Mutating a minibinder against a YlxR domain-containing protein

The target is a YlxR domain-containing protein from Actinomycetota: MRTCIGCRERSAPAGLLRVVLRDGDVVPDPDAALPGRGAWLHPACLETAERRKAFTRALRTTQAPSTSALRAYTARMSISVAMDAQGPTATPRPRSGQTG

The starting binder is: MSKKKLTKKEIDEIINRAVHSAISAFLKQNGLEEYDPYNPAIRKFDKVMDRMIERLEEILEKLAEEQ

Predicted structure:
């Protein structure tokens, strides 16, 4: 169990993304393999963590950190999940969720 | 000096410095080495910090708009 720094709720590690600080940037560490001080958050809690200055607290930033790389990463996670949902096992006709 | 206008970037840096100082002092005063949002003392402090951040943002954004 880990605690999300955004919403501060406990969650299984599988639903959380580790992040670390690199040269003033908050970077994703999806394999939890990068050395140094880290923090955990739900990808969906990014905006809450930004508003609460959670990266400053958890990563002890001395300058306001950039979250642009992390935001791009979490956006790609959402796109990847959506592709799986409509993907190769679907019927030949478009999924009923197709907008067009 | 009085011609200085606050930018969003400057507001973020002011808030980061205040938050960094507050959490660093809190951890030191309580003999804690790391921020842990599960720790009960830190959870209590986090609620105070949330309100401080909201107030600082309101004040600084209001000052920037009055420029």
């Amino acid at each position: 169990m880990r605690t999300c720094i955004g919403c501060r709720e406990r969650s299984a590690p599988a639903g959380l993304l580790r992040v670390v600080l690199r040269d003033g940037d908050v970077v994703p560490d999806p394999d939890a393999a990068l050395p140094g001080r880290g923090a955990w958050l739900h990808p969906a809690c990014l905006e809450t963590a930004e508003r609460r200055k959670a990266f400053t607290r958890a990563l002890r930033t001395t300058q306001a950190p950039s979250t642009s790389a992390l935001r791009a990463y979490t956006a790609r996670m959402s796109i990847s999940v959506a592709m799986d949902a409509q993907g190769p096992t679907a019927t030949p006709r478009p999924r009923s969720g197709q907008t067009g | 000096m009085s011609k200085k206008k606050l930018t969003k970037k400057e507001i973020d840096e002011i808030i980061n410095r205040a938050v960094h100082s507050a959490i660093s002092a809190f951890l030191k005063q309580n003999g804690l080495e790391e921020y842990d949002p599960y720790n009960p003392a830190i959870r209590k402090f986090d609620k105070v910090m949330d309100r401080m951040i909201e107030r600082l943002e309101e004040i600084l954004e209001k000052l920037a708009e009055e420029q």

Every structure and binding outcome here is a prediction from a modelled interface, not a measurement.

1. The binder is changed by p.Lys47Glu, at a helix 2 position with no lasting hold on the target. Predicted binding is essentially unchanged, so the starting binder remains the working design. Glu47 finds no partner either, which probably explains why reversing the charge matters so little.

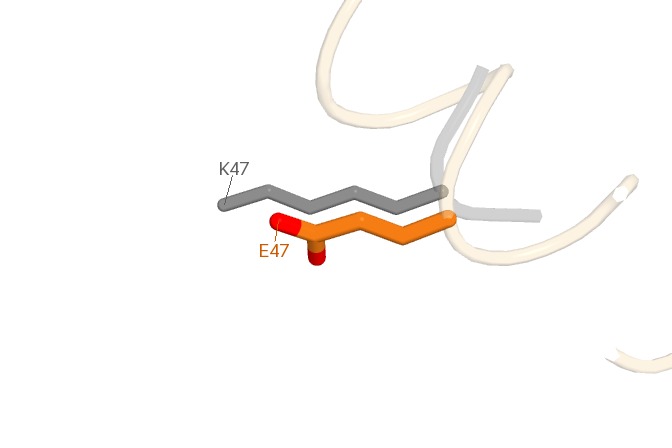
The site of p.Lys47Glu, with no target residue near enough to draw; close-ups show old side chains gray, new ones orange and target residues blue. Dashes in these pictures mark polar contacts in a single prediction; the text counts only contacts that most of the models share.

2. Next comes p.Glu33Leu + p.Glu34Gly + p.Asp46Ile. In the binder's loop, Glu33 grazes target Arg60 and Glu34 pairs with target Arg37; on helix 2, Asp46 forms salt bridges with target Arg8 and Arg57. We'd expect this variant to bind far more weakly than the working design, and it is dropped. No reliable complex emerges. Stripping carboxylates from an arginine-rich interface is the likely cause, though their shares cannot be separated.

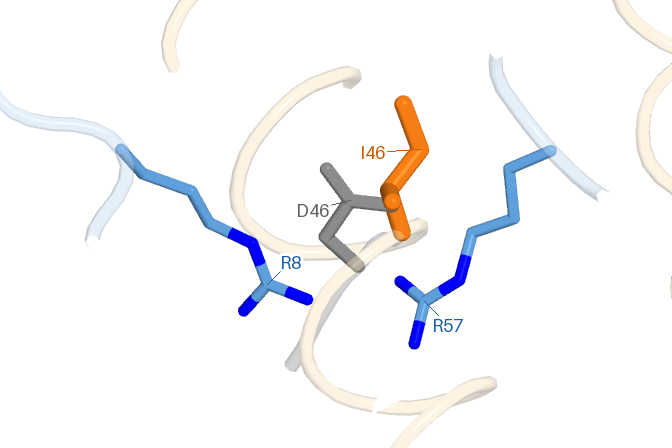
p.Asp46Ile beside target Arg8 and Arg57, with the variant laid onto the earlier pose.

3. The mutation p.Asp12Tyr replaces a helix 1 residue that forms a salt bridge with target Lys53. It lowers predicted affinity and is not kept. Tyr12 only brushes target Ala64, and new hydrogen bonds from binder Asn16 and Asp46 do not compensate. Since this mutation stands alone, it is good evidence that the charge pair with Lys53 contributes.

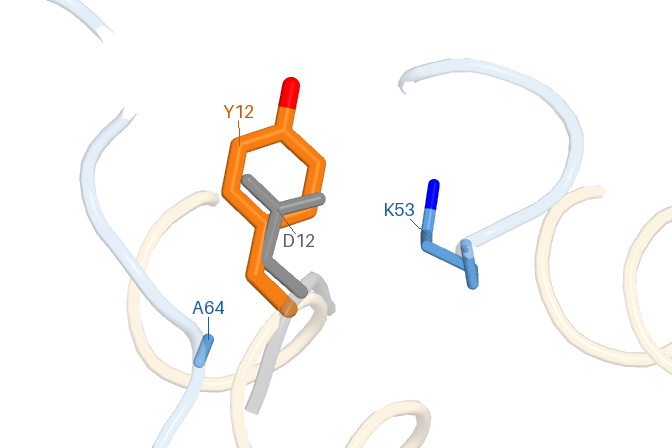
p.Asp12Tyr with target Lys53 and Ala64.

4. In p.Glu13Ala + p.Val19Ile + p.Glu57Tyr, the outgoing Glu13 hydrogen-bonds to the backbone of target Ala64, Val19 rests against target Lys53, Thr56 and Arg57, and Glu57 pairs with that same lysine. The modelled complex forms much less readily, and the set is discarded. Ala13 loses contact, Ile19 no longer reaches Thr56, and Tyr57 meets Lys53 through packing and a hydrogen bond. Binder Asn16 also loses its hydrogen bonds to target Thr56 and Thr61, suggesting that helix 1 sits less well.

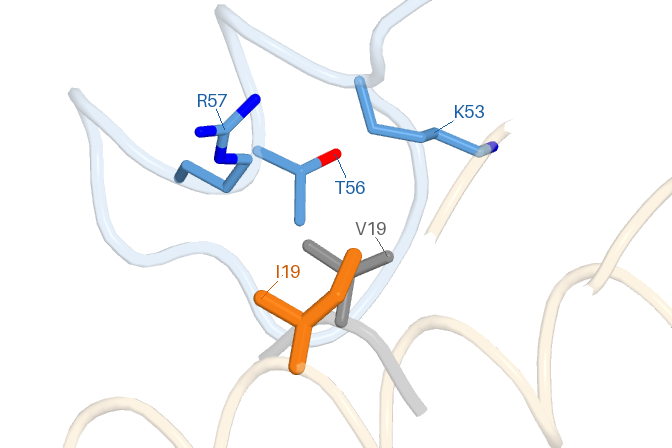
p.Val19Ile among target Lys53, Thr56 and Arg57.

5. Consider p.Pro37Ser + p.Tyr38Phe + p.Met49Leu. The binder's loop residues Pro37 and Tyr38 lie against target Thr3 and Arg10, respectively, while Met49 in helix 2 skims target Arg57. Placed in the working design, the mutations shift predicted binding sharply for the worse and are left out. Leu49 does lean on that arginine, but Ser37 and Phe38 both lose the target. Without the proline's rigidity and the tyrosine's hydroxyl, the loop may be less well positioned.

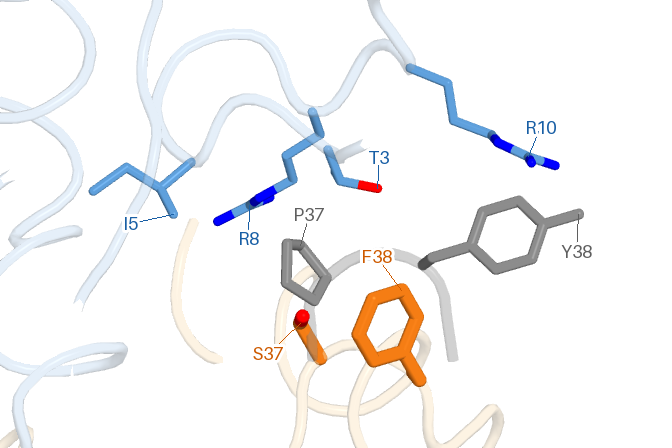
p.Pro37Ser and p.Tyr38Phe near target Thr3, Ile5, Arg8 and Arg10.

6. The binder is changed by p.Glu13Tyr + p.Ile23Tyr + p.Asp50Glu. Glu13 holds target Ala64, Ile23 lightly touches target Arg57, and Asp50 bridges target Arg8, Arg52 and Arg57. A large predicted impairment follows, so the working design stands. Tyr13 lies on target Gln63 and Tyr23 on Arg57, but Glu50 loses the salt bridge to Arg57, and binder Asn16 loses hydrogen bonds to target Thr61 and Thr62. Longer or bulkier side chains may disturb the spacing, even where charge is conserved.

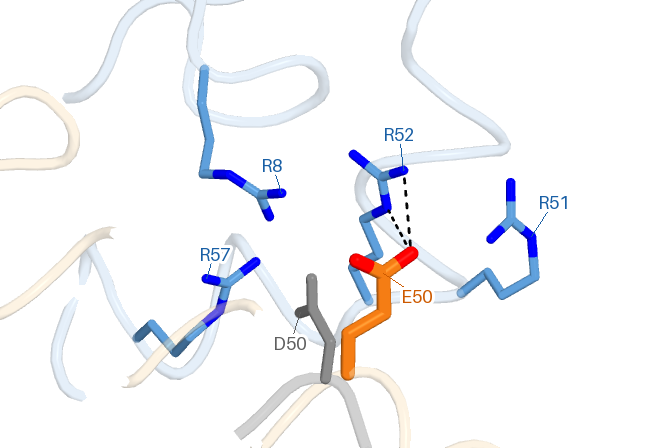
p.Asp50Glu with target Arg8, Arg51, Arg52 and Arg57.

7. Binder Ala22, in helix 1, has no persistent target contact. For the p.Ala22Arg variant, we'd expect binding on par with the working design's, and the alanine stays. Arg22 also remains clear of the target, presumably why its bulk and positive charge are tolerated.

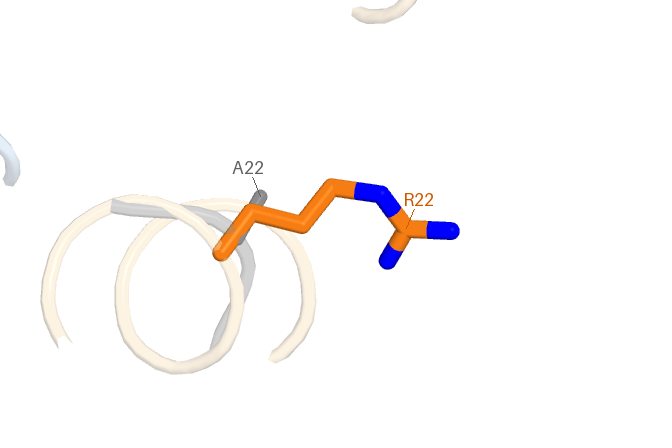
The site of p.Ala22Arg, with no target residue near enough to draw.

8. Now take p.His20Tyr + p.Tyr38Glu + p.Glu57Arg. His20 lies against target Thr61 and Thr62 and hydrogen-bonds to the Thr61 backbone, Tyr38 rests on target Arg10, and Glu57 pairs with target Lys53. The combination raises predicted affinity and becomes the working design. Tyr20 gives up that hydrogen bond but extends its packing to target Arg60, while Glu38 hydrogen-bonds to both backbone and side chain of target Thr3. Binder Arg57 bonds to the backbone of target Arg51 despite their like charges, and binder Glu54 gains a salt bridge to Arg51. The broader footprint plausibly helps, but no single mutation can take the credit.

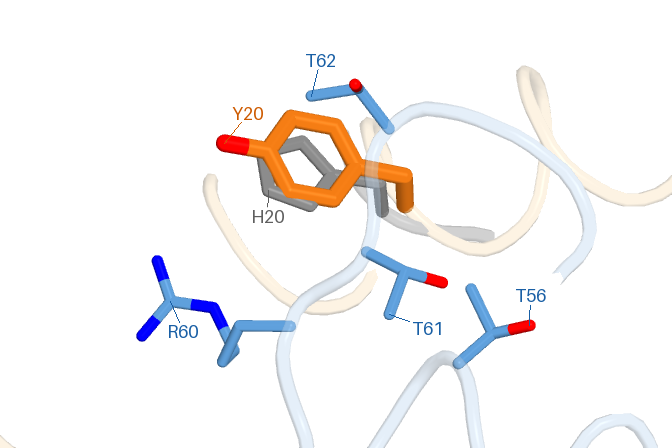
p.His20Tyr beside target Thr56, Arg60, Thr61 and Thr62.

9. The set p.Glu13Val + p.Glu34Ala + p.Asp46Leu replaces the binder's partners for target Ala64, Arg37 and the Arg8/Arg57 pair, respectively. The complex is predicted to form far less readily, and the variant is set aside. There is no trustworthy pose to inspect. As in step 2, uncharged residues at positions 34 and 46 cannot supply the salt bridges that the target's arginines seem to need.

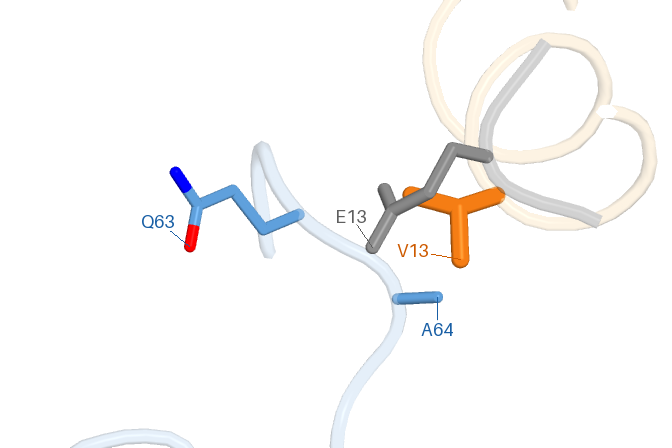
p.Glu13Val near target Gln63 and Ala64, with the variant laid onto the earlier pose.

10. Binder Leu56, on helix 2, does not engage the target. Placed in the working design, p.Leu56Met leaves predicted binding about where it was and is not adopted. Met56 makes no lasting contact either, so this looks like a mild hydrophobic exchange outside the interface.

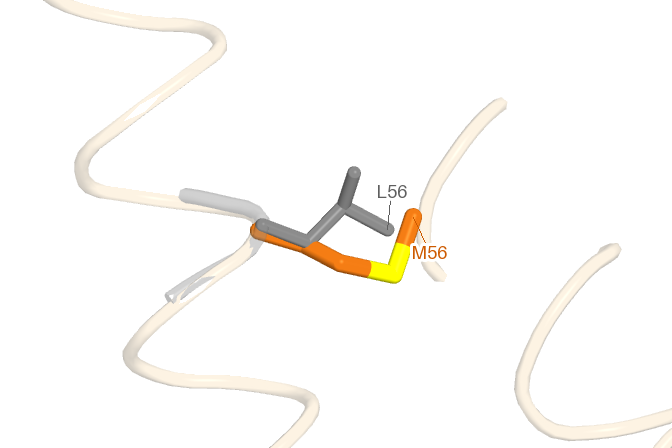
The site of p.Leu56Met, with no target residue near enough to draw.

11. The binder is changed by p.Asn16Trp + p.Arg17Thr + p.Asp50Glu. Asn16 hydrogen-bonds to target Thr56 and to the target backbone from Thr61 through Gln63; Arg17 just brushes Thr62, and Asp50 sits in the target's arginine cluster. Predicted binding is severely impaired, and none of these is retained. No dependable arrangement is found. Tryptophan could hardly reproduce the bonding of a compact amide, though Glu50, also present in step 6, may contribute.

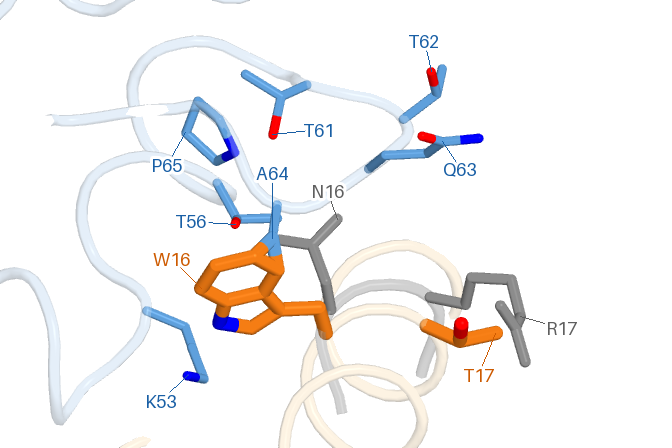
p.Asn16Trp and p.Arg17Thr near target Lys53, Thr56 and Thr61 through Pro65.

12. With p.Ile15Tyr + p.Ile23Leu + p.Tyr35Phe, the residues replaced all make packing contacts: Ile15 with target Lys53, Ile23 with target Arg57, and Tyr35 with target Arg57 and Ala58. We'd expect much weaker binding than the working design's, so the originals stay. Each replacement keeps the same partners, although binder Glu38 and Ile53 lose some packing and other contacts appear. The contacts do not explain a drop this large.

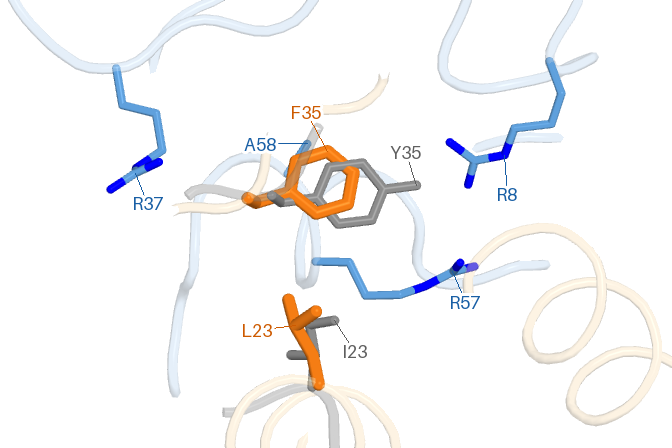
p.Tyr35Phe and p.Ile23Leu with target Arg8, Arg37, Arg57 and Ala58.

13. The mutation p.Met1Asn alters the binder's N-terminal residue, which has no regular target partner. It keeps predicted affinity about the same and is not carried forward. Asn1 is equally unengaged, as one might expect of a free terminus, and a new hydrogen bond from the binder's Asp12 backbone to target Lys53 brings no evident benefit.

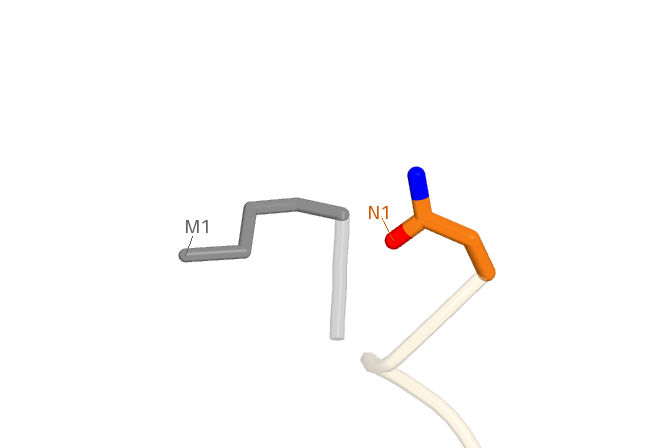
p.Met1Asn, with the old binder laid onto the new pose and no target residue near enough to draw.

14. Next is p.Glu13Asp + p.Asp46Asn + p.Arg57His. Glu13 reaches target Ala64, Asp46 pairs with target Arg8 and Arg57, and the binder's own Arg57 holds the backbone of target Arg51. The modelled complex forms much less readily, and the working design is retained. Asp13 and His57 scarcely reach their partners, and the salt bridge from binder Glu54 to Arg51 disappears. Asn46 still hydrogen-bonds to target Arg57 but cannot form salt bridges. Shorter reach and lost charge probably both count.

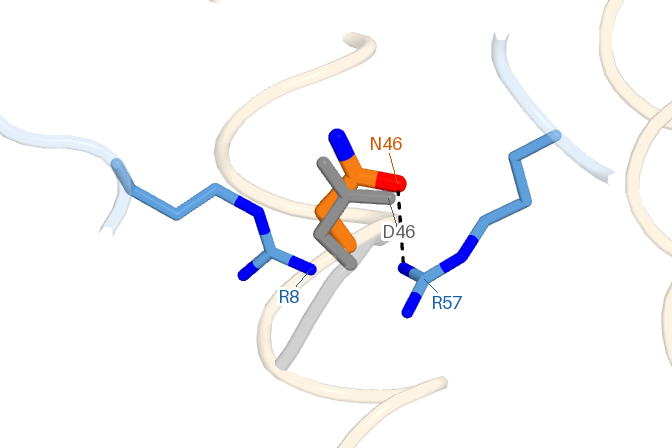
p.Asp46Asn with target Arg8 and Arg57.

15. Binder Glu10, early in helix 1, makes no sustained contact with the target. Placed in the working design, p.Glu10Val shifts predicted binding favorably and is carried forward. Val10 does not engage the target either; the only new interaction is a hydrogen bond from the binder's Asp46 backbone to target Arg57. That bond also appears in variants that fare worse, so the contacts leave this gain unexplained.

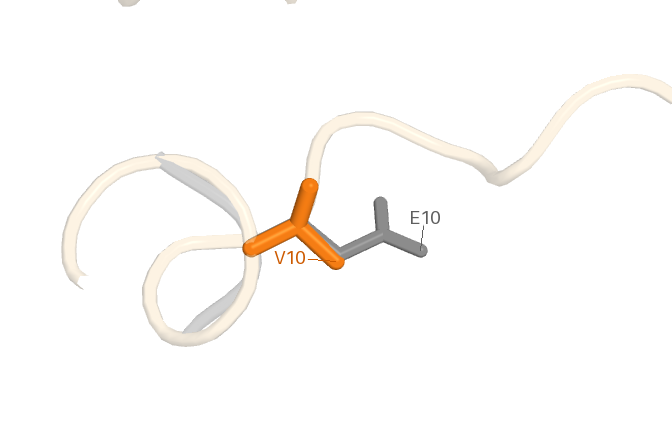
The site of p.Glu10Val, with no target residue near enough to draw.

16. The binder is changed by p.Leu56Met again, now with Val10 present and Leu56 still out of contact. There is no net effect on predicted binding, and leucine is kept. Met56 stays off the target, while the binder's Asp12 backbone gains a hydrogen bond to target Lys53. The position appears indifferent to this exchange in both backgrounds.

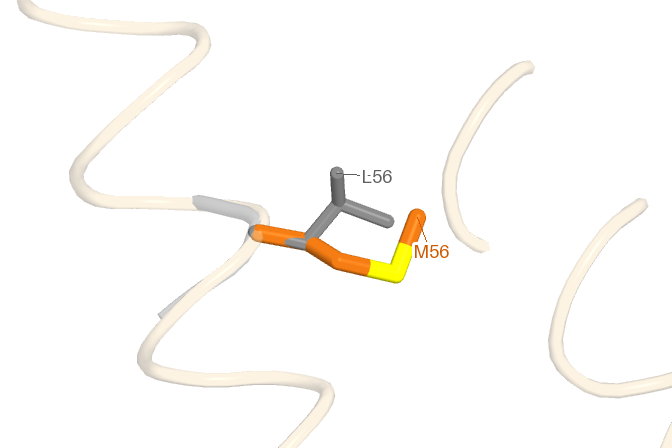
p.Leu56Met in the Val10 background, with no target residue near enough to draw.

17. The set p.Glu13Val + p.Asn16Glu + p.Val19Tyr runs along one face of helix 1, where Glu13 and Asn16 grip the target's Thr61 to Ala64 loop and Val19 nestles against target Lys53, Thr56 and Arg57. We'd expect far weaker binding than the working design's, and the set is dropped. The complex cannot be modelled with confidence. Glutamate lacks asparagine's side-chain hydrogen-bond donor, and tyrosine may crowd the valine's site; either could unseat the helix.

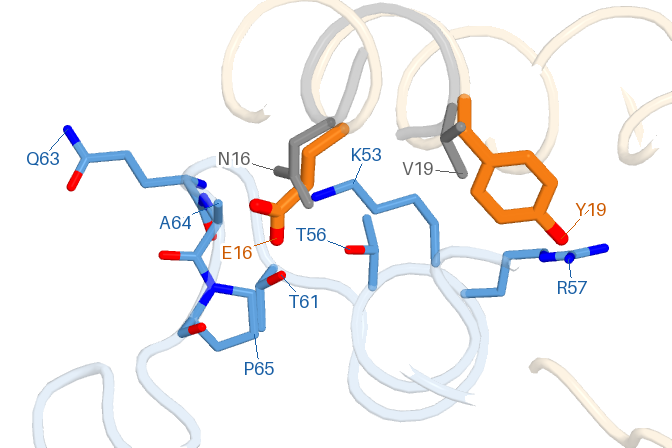
p.Asn16Glu and p.Val19Tyr near target Lys53, Thr56, Arg57, Thr61 and Gln63 through Pro65, with the variant laid onto the earlier pose.

18. In p.Asn16Asp + p.Tyr20Asn + p.Glu38Asp, Asn16 starts out bonded to target Thr56 and the following loop, Tyr20 covers target Arg60 through Thr62, and Glu38 holds target Thr3. The mutations greatly lower predicted affinity and are not adopted. Asp16 turns to target Lys53 and the Ala64 backbone, Asn20 trades packing for hydrogen bonds to the target backbone, and Asp38 keeps Thr3 while adding a salt bridge to target Arg2. Binder Val19, Leu27 and Glu34 lose contacts with target Thr56, Arg60 and Arg37, respectively. The new polar bonds apparently cannot make up for the disturbed fit.

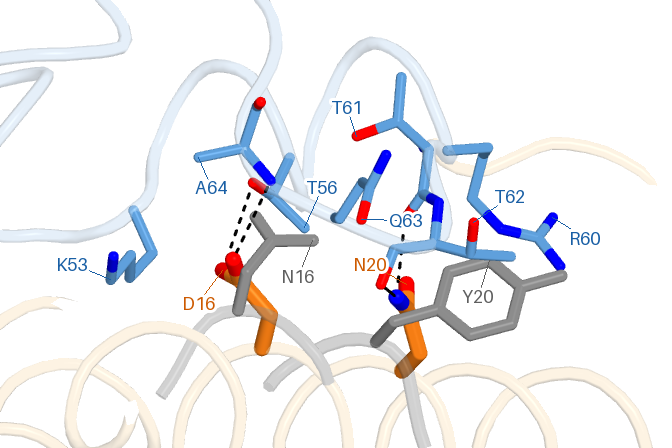
p.Asn16Asp and p.Tyr20Asn with target Lys53, Thr56 and Arg60 through Ala64.

The best design overall comes from step 15 and carries p.Glu10Val + p.His20Tyr + p.Tyr38Glu + p.Glu57Arg. Its interface is confidently modelled, and it is predicted to bind better than the starting binder.

Its sequence is: MSKKKLTKKVIDEIINRAVYSAISAFLKQNGLEEYDPENPAIRKFDKVMDRMIERLREILEKLAEEQ

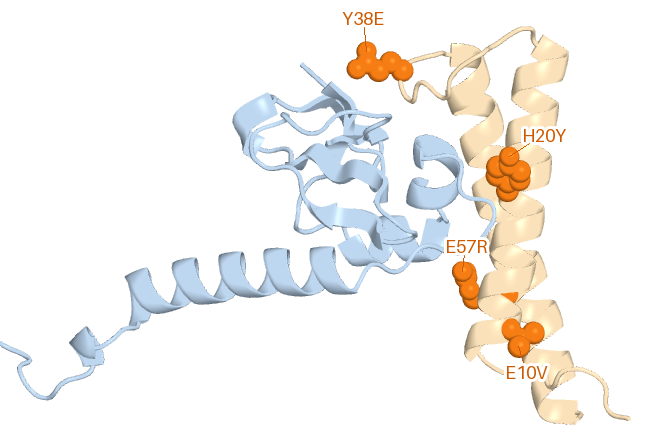
The final complex, with the target pale blue, the binder pale orange and side chains that differ from the start as orange spheres.

For this basic target, the predictions favor well-placed carboxylates on the binder: Asp46 and Asp50 against target Arg8, Arg52 and Arg57, with Asp12 facing Lys53, Glu34 facing Arg37 and Glu54 facing Arg51. Along helix 1, they favor Glu13 and the amide of Asn16 for hydrogen bonds to the target's Thr61 to Ala64 loop, and aliphatic packing from Ile15, Val19, Ile23 and Leu27. In the binder's loop, Tyr35 and Pro37 supply further packing. The aromatic Tyr20, the hydrogen-bonding Glu38 and the long binder Arg57 are favored as a group, and Val10 for reasons unknown.

The predictions argue against neutralizing the binder's Asp12, Glu34 or Asp46, replacing Glu13 or Asn16, enlarging Val19 or lengthening Asp50. Of these, only Asp12 is tested alone, so the other warnings rest on combinations. Even conservative-looking swaps at the interface deserve caution, whereas the substitutions tried at binder positions 1, 22, 47 and 56 are predicted to make little difference.